# Substitutions at the interface of a minibinder and an AraC family regulator

A protein surface that mixes hydrophobic and charged groups poses a two-part problem: a binder must cover the nonpolar side chains without stripping water from charges it cannot pair. The target here, an AraC family transcriptional regulator from Pseudoprevotella muciniphila (possibly a single domain of it), presents such a surface. All structures and all effects of substitutions described below are computed, not measured.

Target sequence: MKIGLRLFYAEKLFLAERYLGTIIRQTSGVTAKEWIDRSILSRIKVDLRHTTKTVAQISEEMNFPNPSFFNKYFKRLTGTTPLHFRTSKD

Starting binder, 89 residues: MNEENLTPSEKAAVAFWRSKPSPKEALEKYIEIIAPVIGKASEELQERFLLYVTMFMTVQEAPPDFYSEEDKFALFMSLWNLHAEIKAE

Co-folded model of the target and the binder:
Amino acid sequence: MKIGLRLFYAEKLFLAERYLGTIIRQTSGVTAKEWIDRSILSRIKVDLRHTTKTVAQISEEMNFPNPSFFNKYFKRLTGTTPLHFRTSKD
Amino acid sequence: MNEENLTPSEKAAVAFWRSKPSPKEALEKYIEIIAPVIGKASEELQERFLLYVTMFMTVQEAPPDFYSEEDKFALFMSLWNLHAEIKAE
């Protein structure tokens, strides 16, 4: 699962290197962005539901710029805050 | 910011940020700089590059004031730190 996901990312990064300027300029990376967003969210959701890591710990481990960015990123894509998501799993 | 102690790369980054580029201009410029070296970076650093590019797209898609200037600067500094880490490898 992690190995397969890393291979998927490696293939997408390799293709992106060949198309970087074109994909970014056209915003045609929407499909690639959607896949990456889903992968990022999946990792965050696993940590929120299956570990005791704080939101700040998850943010740092996932290399987000700061916890504020992390909370806004998660909320915009899921409609709820990371803390609310964790506590609402019942 | 103490520009007198900055490397040429750091001076370029500061100058670029001060020119107040559009989100699209900023992303294109950064990709132009890092693309030649990112293929040689470790898988971990390549994943972080992809993360930050995705975050730049996220900022570009968001309403104008959804991300604060502090959030945007933090993202810029994360990209800056990534470039330095690649060079240190």
């Amino acid at each position: 699962m992690k190995i397969g996901l890393r291979l998927f990312y490696a293939e997408k990064l390799f293709l992106a290197e060949r198309y970087l300027g074109t994909i970014i300029r056209q915003t045609s990376g929407v499909t690639a962005k959607e896949w990456i967003d889903r992968s990022i969210l999946s990792r965050i959701k696993v940590d929120l539901r299956h570990t005791t890591k704080t939101v700040a710990q998850i943010s740092e481990e996932m290399n987000f710029p700061n916890p504020s960015f992390f909370n806004k990123y998660f909320k915009r894509l899921t409609g709820t805050t990371p803390l609310h998501f964790r506590t609402s799993k019942d | 910011m103490n520009e007198e102690n900055l490397t040429p790369s750091e001076k370029a980054a500061v100058a670029f940020w001060r020119s107040k580029p559009s989100p699209k201009e900023a992303l294109e410029k950064y990709i132009e700089i890092i693309a030649p070296v990112i293929g040689k970076a470790s898988e971990e650093l390549q994943e972080r590059f992809l993360l930050y590019v995705t975050m730049f797209m996220t900022v570009q898609e968001a309403p104008p004031d959804f991300y604060s200037e502090e959030d945007k600067f933090a993202l810029f500094m994360s990209l800056w730190n990534l470039h330095a880490e690649i060079k240190a490898e």

In the starting model, binder helix 3 supplies most of the interface, with further contacts from helix 2, helix 4 and the loop preceding helix 4. Each mutant is made from, and compared with, the best design so far, called the working design. Residues belong to the binder unless marked as the target's.

## Helices 2 and 3

Where L27V is made, predicted affinity is essentially preserved. L27 in helix 2 rests against target I24, whereas the shorter valine has no stable partner. This hydrophobic contact appears to contribute little, and the starting sequence remains the working design.

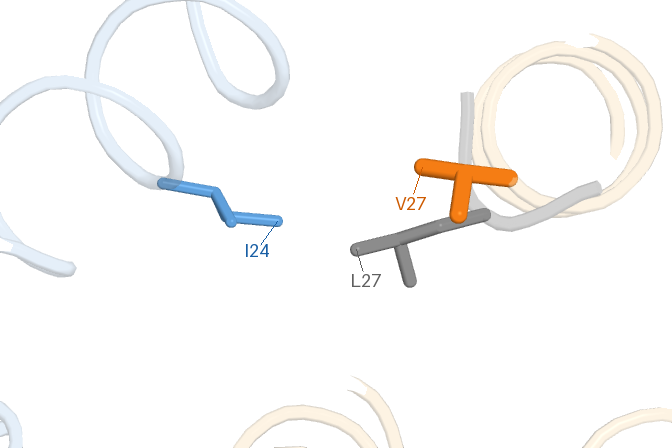
L27V beside target I24, with the old side chain in gray, the new one in orange and the target in blue. Throughout, dashed lines are the polar contacts of just the one model drawn; the discussion ignores those that don't recur across predictions.

T58E counts as a large gain for predicted binding. T58 in helix 3 hydrogen-bonds to target K33 and lies against target Y73. Glutamate keeps the aromatic contact and forms salt bridges with both target K33 and R76. The binder shifts, allowing E61 to pair with target R76 too, while some contacts are lost, including the salt bridge from E47 to target R6. A longer, negatively charged side chain probably suits this position because it can engage both basic residues at once. T58E enters the working design.

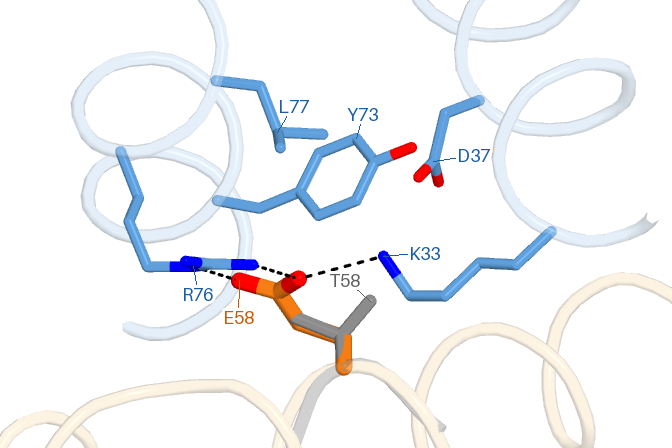
T58E among target K33, D37, Y73, R76 and L77.

## Helix 3, the loop and helix 4

The F49Y + F66I + Y67T mutant is predicted to bind far worse and is dropped. In the working design, F49 touches target L20, while in the loop F66 lies against target K72 and R76, and Y67 against target F69 and K72. The mutant cannot be placed reliably on the target. Smaller, branched residues may fail to cover the surface that the two loop rings occupy, although F49Y could also contribute.

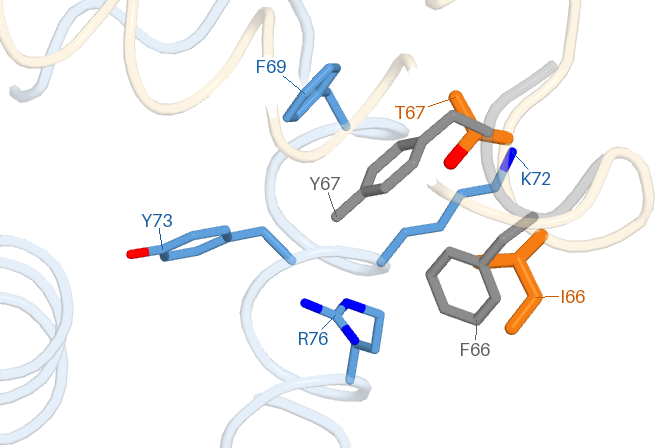
F66I + Y67T, overlaid on the earlier design's pose, with target F69, K72, Y73 and R76.

In the working design, E44D + F49M + L75K appears strongly unfavorable to modelled binding and is not kept. E44 has no persistent contact, F49 meets target L20, and L75 in helix 4 covers target P65 and F69. No dependable arrangement emerges for the mutant. Placing a charged lysine against those nonpolar rings is a plausible cost, but it is not tested separately.

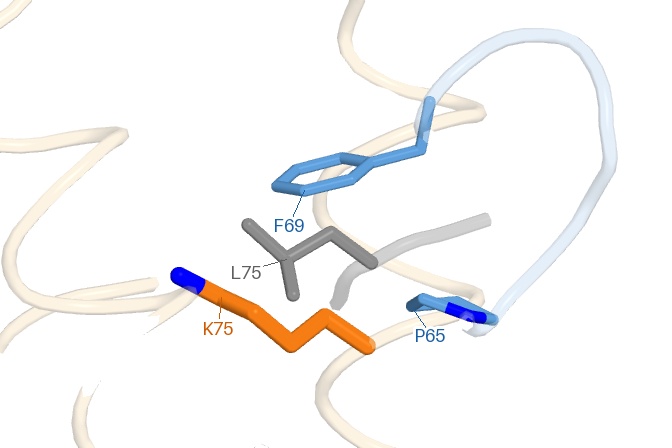
L75K beside target P65 and F69.

For M55F, the prediction is that binding stays about level. M55 sits among target F64, F69 and Y73, and phenylalanine keeps these neighbors while also reaching target P65. As the binder adjusts, however, L51 loses target F64 and T54 loses target K33. The ring evidently fits this aromatic patch, but the gains and losses may cancel. The working design is unchanged.

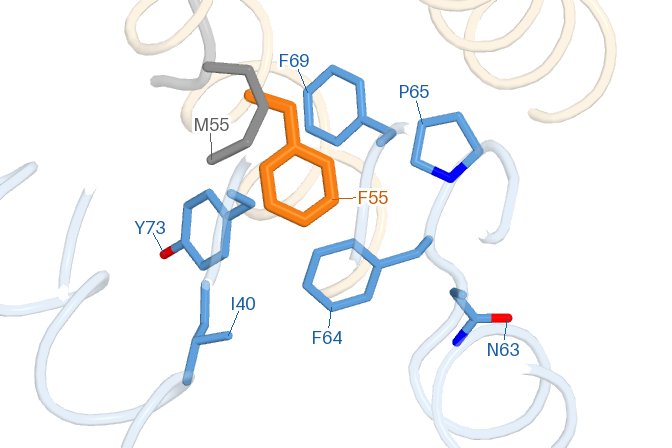
M55F with target I40, N63, F64, P65, F69 and Y73.

With F49Y + M55A + E61K, predicted affinity falls sharply. Position 49 moves from target L20 to target L13, and alanine at 55 retains only target F69 from the aromatic patch. K61 still touches target K33 and makes a backbone hydrogen bond to target R76, but the salt bridges to both are gone. An underfilled patch and a positive charge beside basic residues could each be costly, despite a restored salt bridge from E47 to target R6. The mutant is discarded.

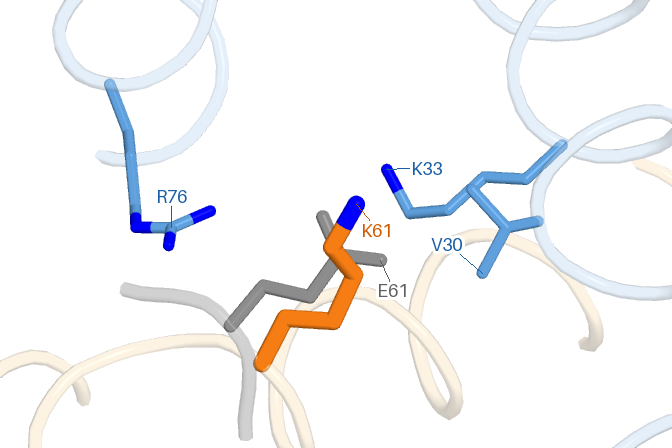
E61K near target V30, K33 and R76.

R48L + Y52W + M55F rates as an improvement in predicted binding. Leucine at 48 keeps the arginine's contact with target N63. Y52 touches that same residue and hydrogen-bonds to its backbone, whereas W52 has no lasting target contact. F55 again adds target P65, and the shifted binder loses the contacts of L51 with target F64 and L75 with target F69. Because M55F alone is neutral, the gain presumably needs at least one of the other substitutions, but the contacts do not explain it. All three are carried forward.

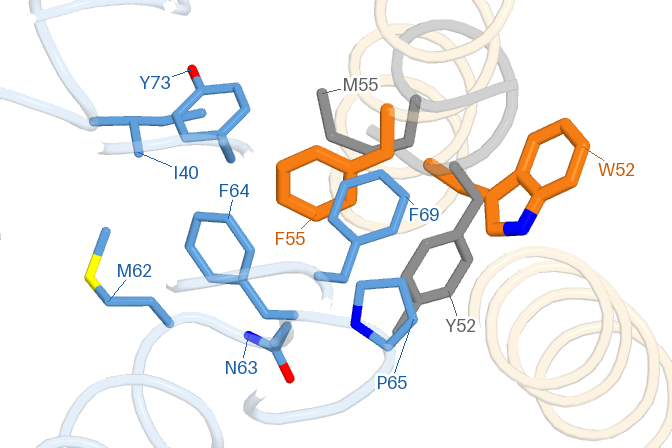
M55F and Y52W near target N63, F64, P65, F69 and Y73, with the old binder overlaid on the new pose.

The F55Y + F66L + L75P mutant is rejected, with much weaker binding predicted. Y55 hydrogen-bonds to the backbone of target M62 and gains target I40 and N63, but leaves target P65 and Y73. L66 still reaches target K72 and R76, while P75 only grazes target P65. In the altered pose, E61 loses its salt bridge to target R76, and D71 trades its hydrogen bond to target S68 for one to target N66. Proline may distort helix 4, and the added hydroxyl may draw the ring at 55 out of position.

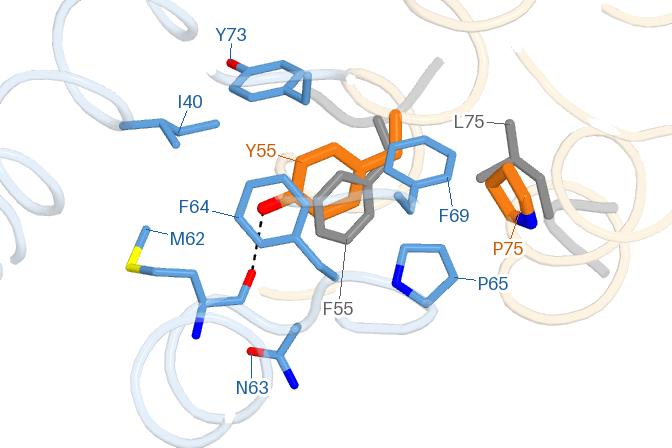
F55Y and L75P near target M62, F64, P65, F69 and Y73, with the old binder overlaid on the new pose.

L48I + L50F + D71N seems highly unfavorable to predicted binding and is not adopted. L48 and L50 contact target N63 and L20, respectively, and D71 hydrogen-bonds to target S68 while forming a salt bridge with target K72. The mutant's position is too uncertain to assign contacts. Asparagine can still hydrogen-bond but lacks the charge for an ion pair, which may matter alongside the reshaping of both leucine positions.

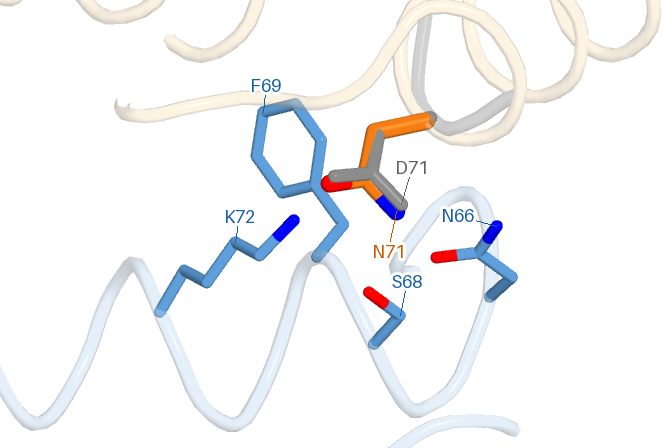
D71N, superimposed on the earlier design's pose, with target N66, S68, F69 and K72.

For Y67E, computed binding is down steeply. The loop tyrosine lies against target F69 and K72, and with glutamate in its place the binder has no well-defined position. An acid might seem a good partner for the lysine, but it cannot replace a ring's broad contact with phenylalanine and with the lysine's hydrocarbon stem. This single substitution suggests that packing matters more here than complementary charge. Y67 stays.

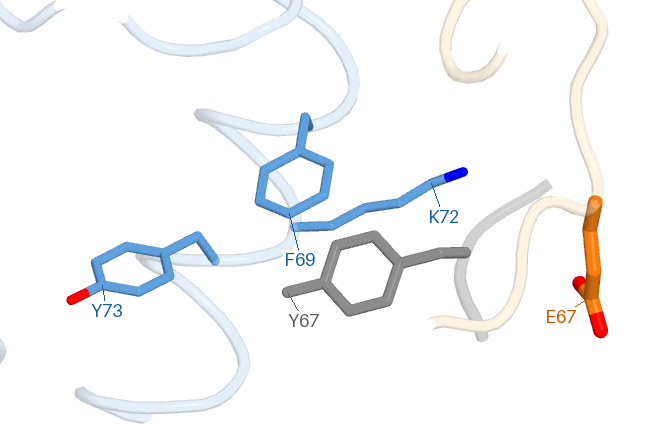
Y67E, superimposed on the earlier design's pose, with target F69, K72 and Y73.

## The helix 2 edge and the central interface

Where E28K is introduced, predicted affinity holds roughly steady. Neither glutamate nor lysine at this helix 2 position makes a stable target contact, which probably explains why a charge reversal is tolerated. The working design keeps E28.

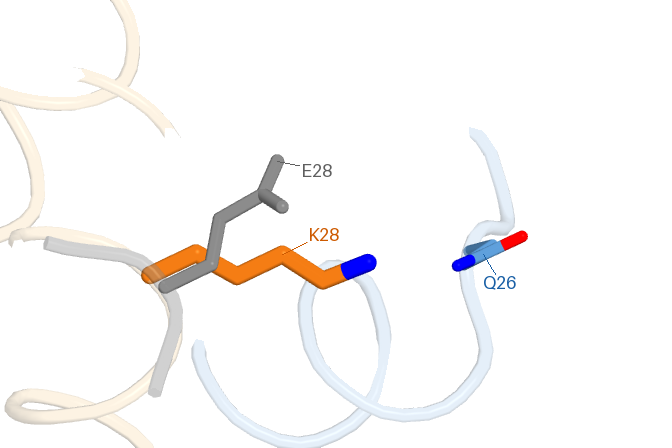
E28K and target Q26, with the old binder overlaid on the new pose.

E28N + L48N + E58Q counts as a large loss for predicted binding and is set aside. Position 28 remains without a partner, and N48 only brushes target N63. Q58 still lies against target Y73 and hydrogen-bonds to target R76, but gives up the salt bridges with target K33 and R76 and the contact with target F69. Since glutamine is nearly the size of glutamate, the result is consistent with a need for charge at 58, though the other substitutions may share the cost.

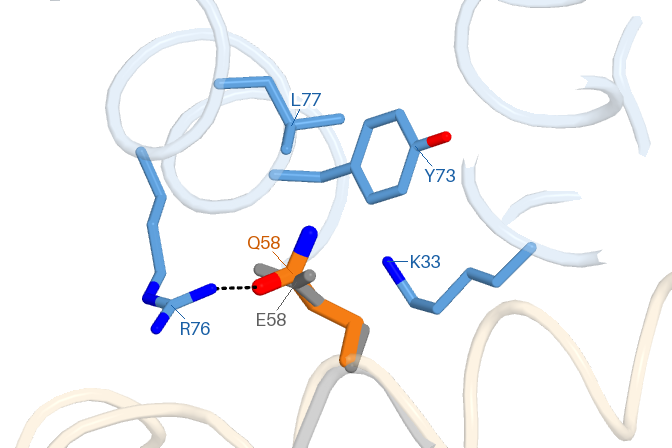
E58Q among target K33, Y73, R76 and L77, with the old binder overlaid on the new pose.

The E32K + L51Q + V59A mutant shows no clear gain or loss in predicted binding and is not carried forward. Position 32 has no regular partner in either form. Q51 preserves the leucine's contact with target I40 and adds hydrogen bonds to the backbone of target M62 and N63, while A59 loses the valine's contact with target F69. The binder shifts, bringing F55 to target I40 and Y67 to target Y73. These additions may offset the lost packing.

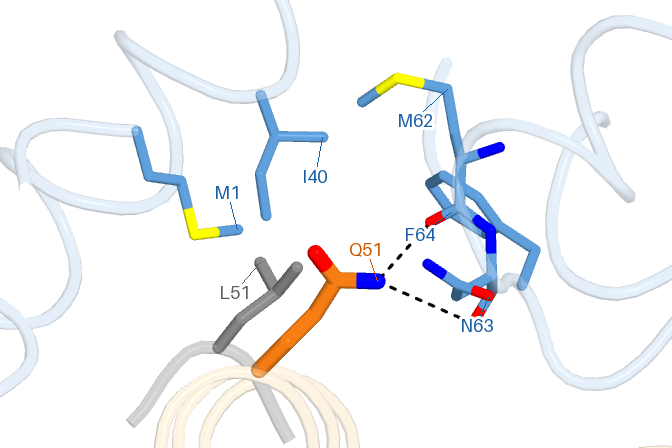
L51Q with target I40, M62, N63 and F64.

Placed in the working design, P36Y + T54Y + E58W appears very unfavorable to modelled binding. P36 scarcely reaches target K12, T54 rests on target I36, and E58 bridges target K33 and R76. The mutant yields no trustworthy complex and is discarded. Tryptophan removes the charge at 58, and two bulky rings one helical turn apart may also crowd the interface.

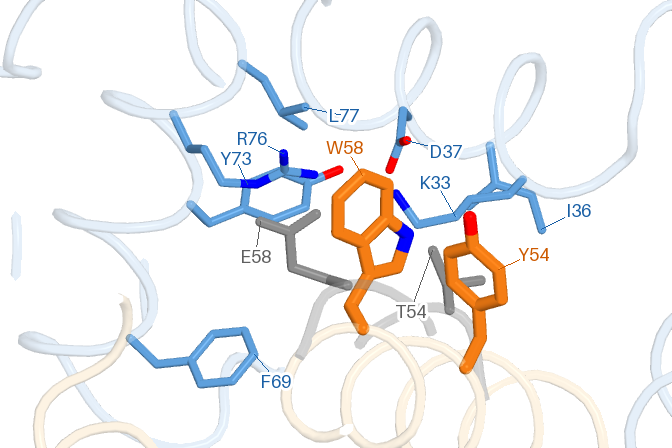
E58W and T54Y, overlaid on the earlier design's pose, near target K33, I36, Y73 and R76.

For F56Y + E61Q + L75K, the prediction is a steep drop in binding, and none of the three is kept. F56 has no consistent target contact, E61 pairs with target K33 and R76, and L75 touches target P65. The new contacts cannot be assigned with confidence. Neutralizing position 61 and adding charge at 75 are both plausible causes. Both mutants containing L75K fare poorly, but neither isolates it.

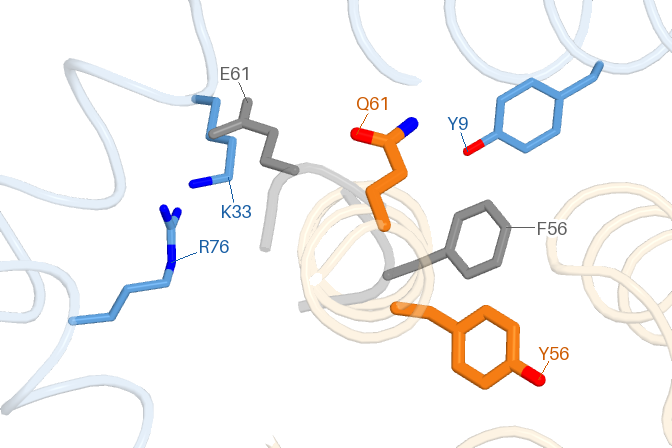
E61Q and F56Y, overlaid on the earlier design's pose, with target Y9, K33 and R76.

With E28D + L51Q + A62E, expected affinity declines greatly. D28 grazes target K12, and Q51 now lies against target W35 instead of target I40. A62 sits against target R76, which the larger glutamate hardly contacts, and the displaced binder loses the salt bridge from E61 to target K33. L51Q is tolerated in another combination, as is E28K alone, so suspicion falls on A62E without proof. The working design stands.

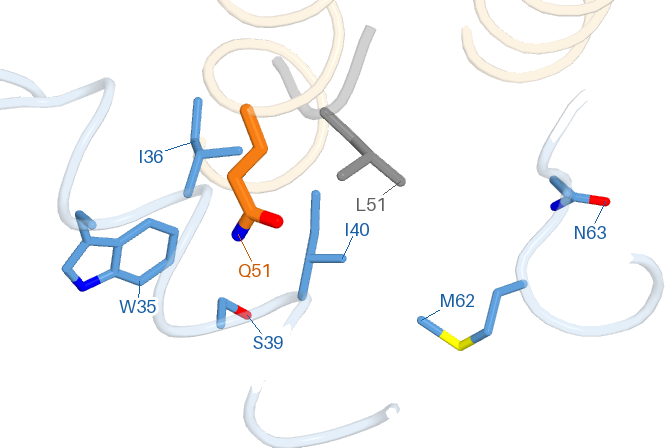
L51Q with target W35, I36, S39, I40, M62 and N63.

## Helix 4 opposite target S68 and K72

A35K + E61D + D71N rates as a major loss for predicted binding and is rejected. In the working design, A35 touches target K12, E61 pairs with target K33 and R76, and D71 engages target S68 and K72. The mutant has no reliable placement. Each substitution has a possible cost: K35 could face a like charge, D61 has a shorter reach, and N71 cannot form a salt bridge.

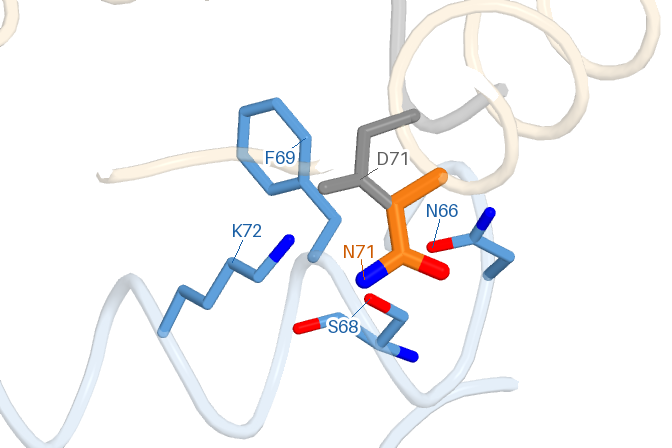
D71N beside target N66, S68, F69 and K72, shown on the earlier design's pose.

The D71L mutant is predicted to bind far more weakly and is dropped. Leucine's side chain can make neither the hydrogen bond to target S68 nor the salt bridge to target K72, and no convincing complex results. Tested alone, this substitution suggests that the aspartate's polar contacts help hold helix 4 in place, in agreement with both mutants containing D71N.

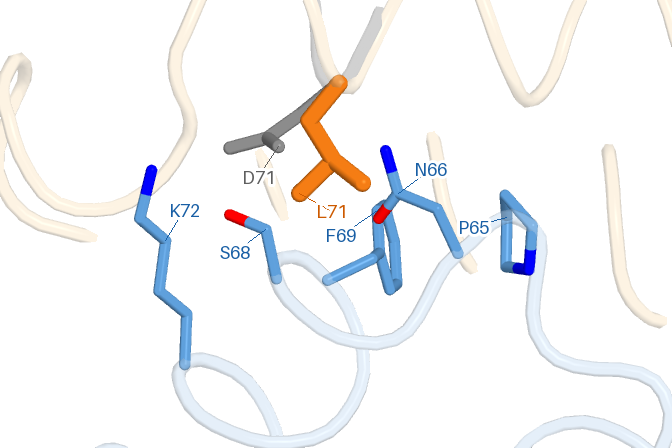
D71L beside target P65, N66, S68, F69 and K72, shown on the earlier design's pose.

## The interface as a whole

The best design carries R48L + Y52W + M55F + T58E. It is predicted to bind far better than the starting binder, and its interface is modelled with confidence.

Final binder: MNEENLTPSEKAAVAFWRSKPSPKEALEKYIEIIAPVIGKASEELQELFLLWVTFFMEVQEAPPDFYSEEDKFALFMSLWNLHAEIKAE

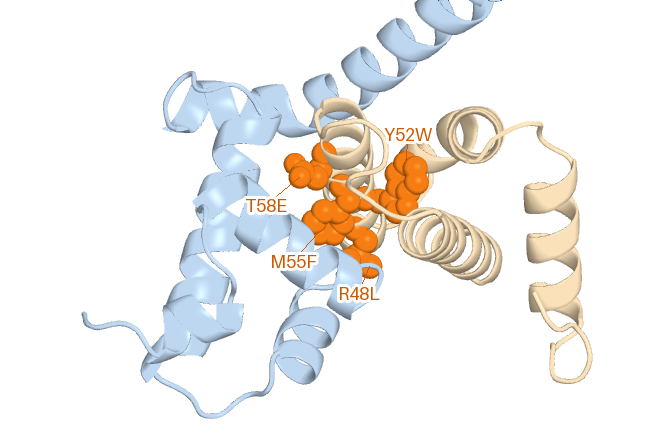
The final complex, with the target in pale blue, the binder in pale orange and the side chains that differ from the start as orange spheres.

The predictions favor a hydrophobic center flanked by well-placed acids. The clearest gain comes from glutamate at binder position 58, which shares target K33 and R76 with E61. Single substitutions also support aspartate at 71, facing target S68 and K72, and an aromatic ring at 67, against target F69 and K72. Support for E61, a small residue at 62, F66 and L75 is weaker because it comes only from combined substitutions.

At the center, the predictions favor a large nonpolar residue at 55, either methionine or phenylalanine, against target F64, F69 and Y73. L48 and W52 are supported only as a set with F55. Positions 27 and 28 tolerate the single substitutions tried, so they seem to matter less. The changes to avoid are those that remove the paired acids or the loop aromatics and, more tentatively, those that crowd positions 54 and 58 or put lysine or proline at 75. A nearby positive charge on the target is not reason enough to add an acid: the predictions favor one where it can reach its partner without sacrificing nonpolar packing.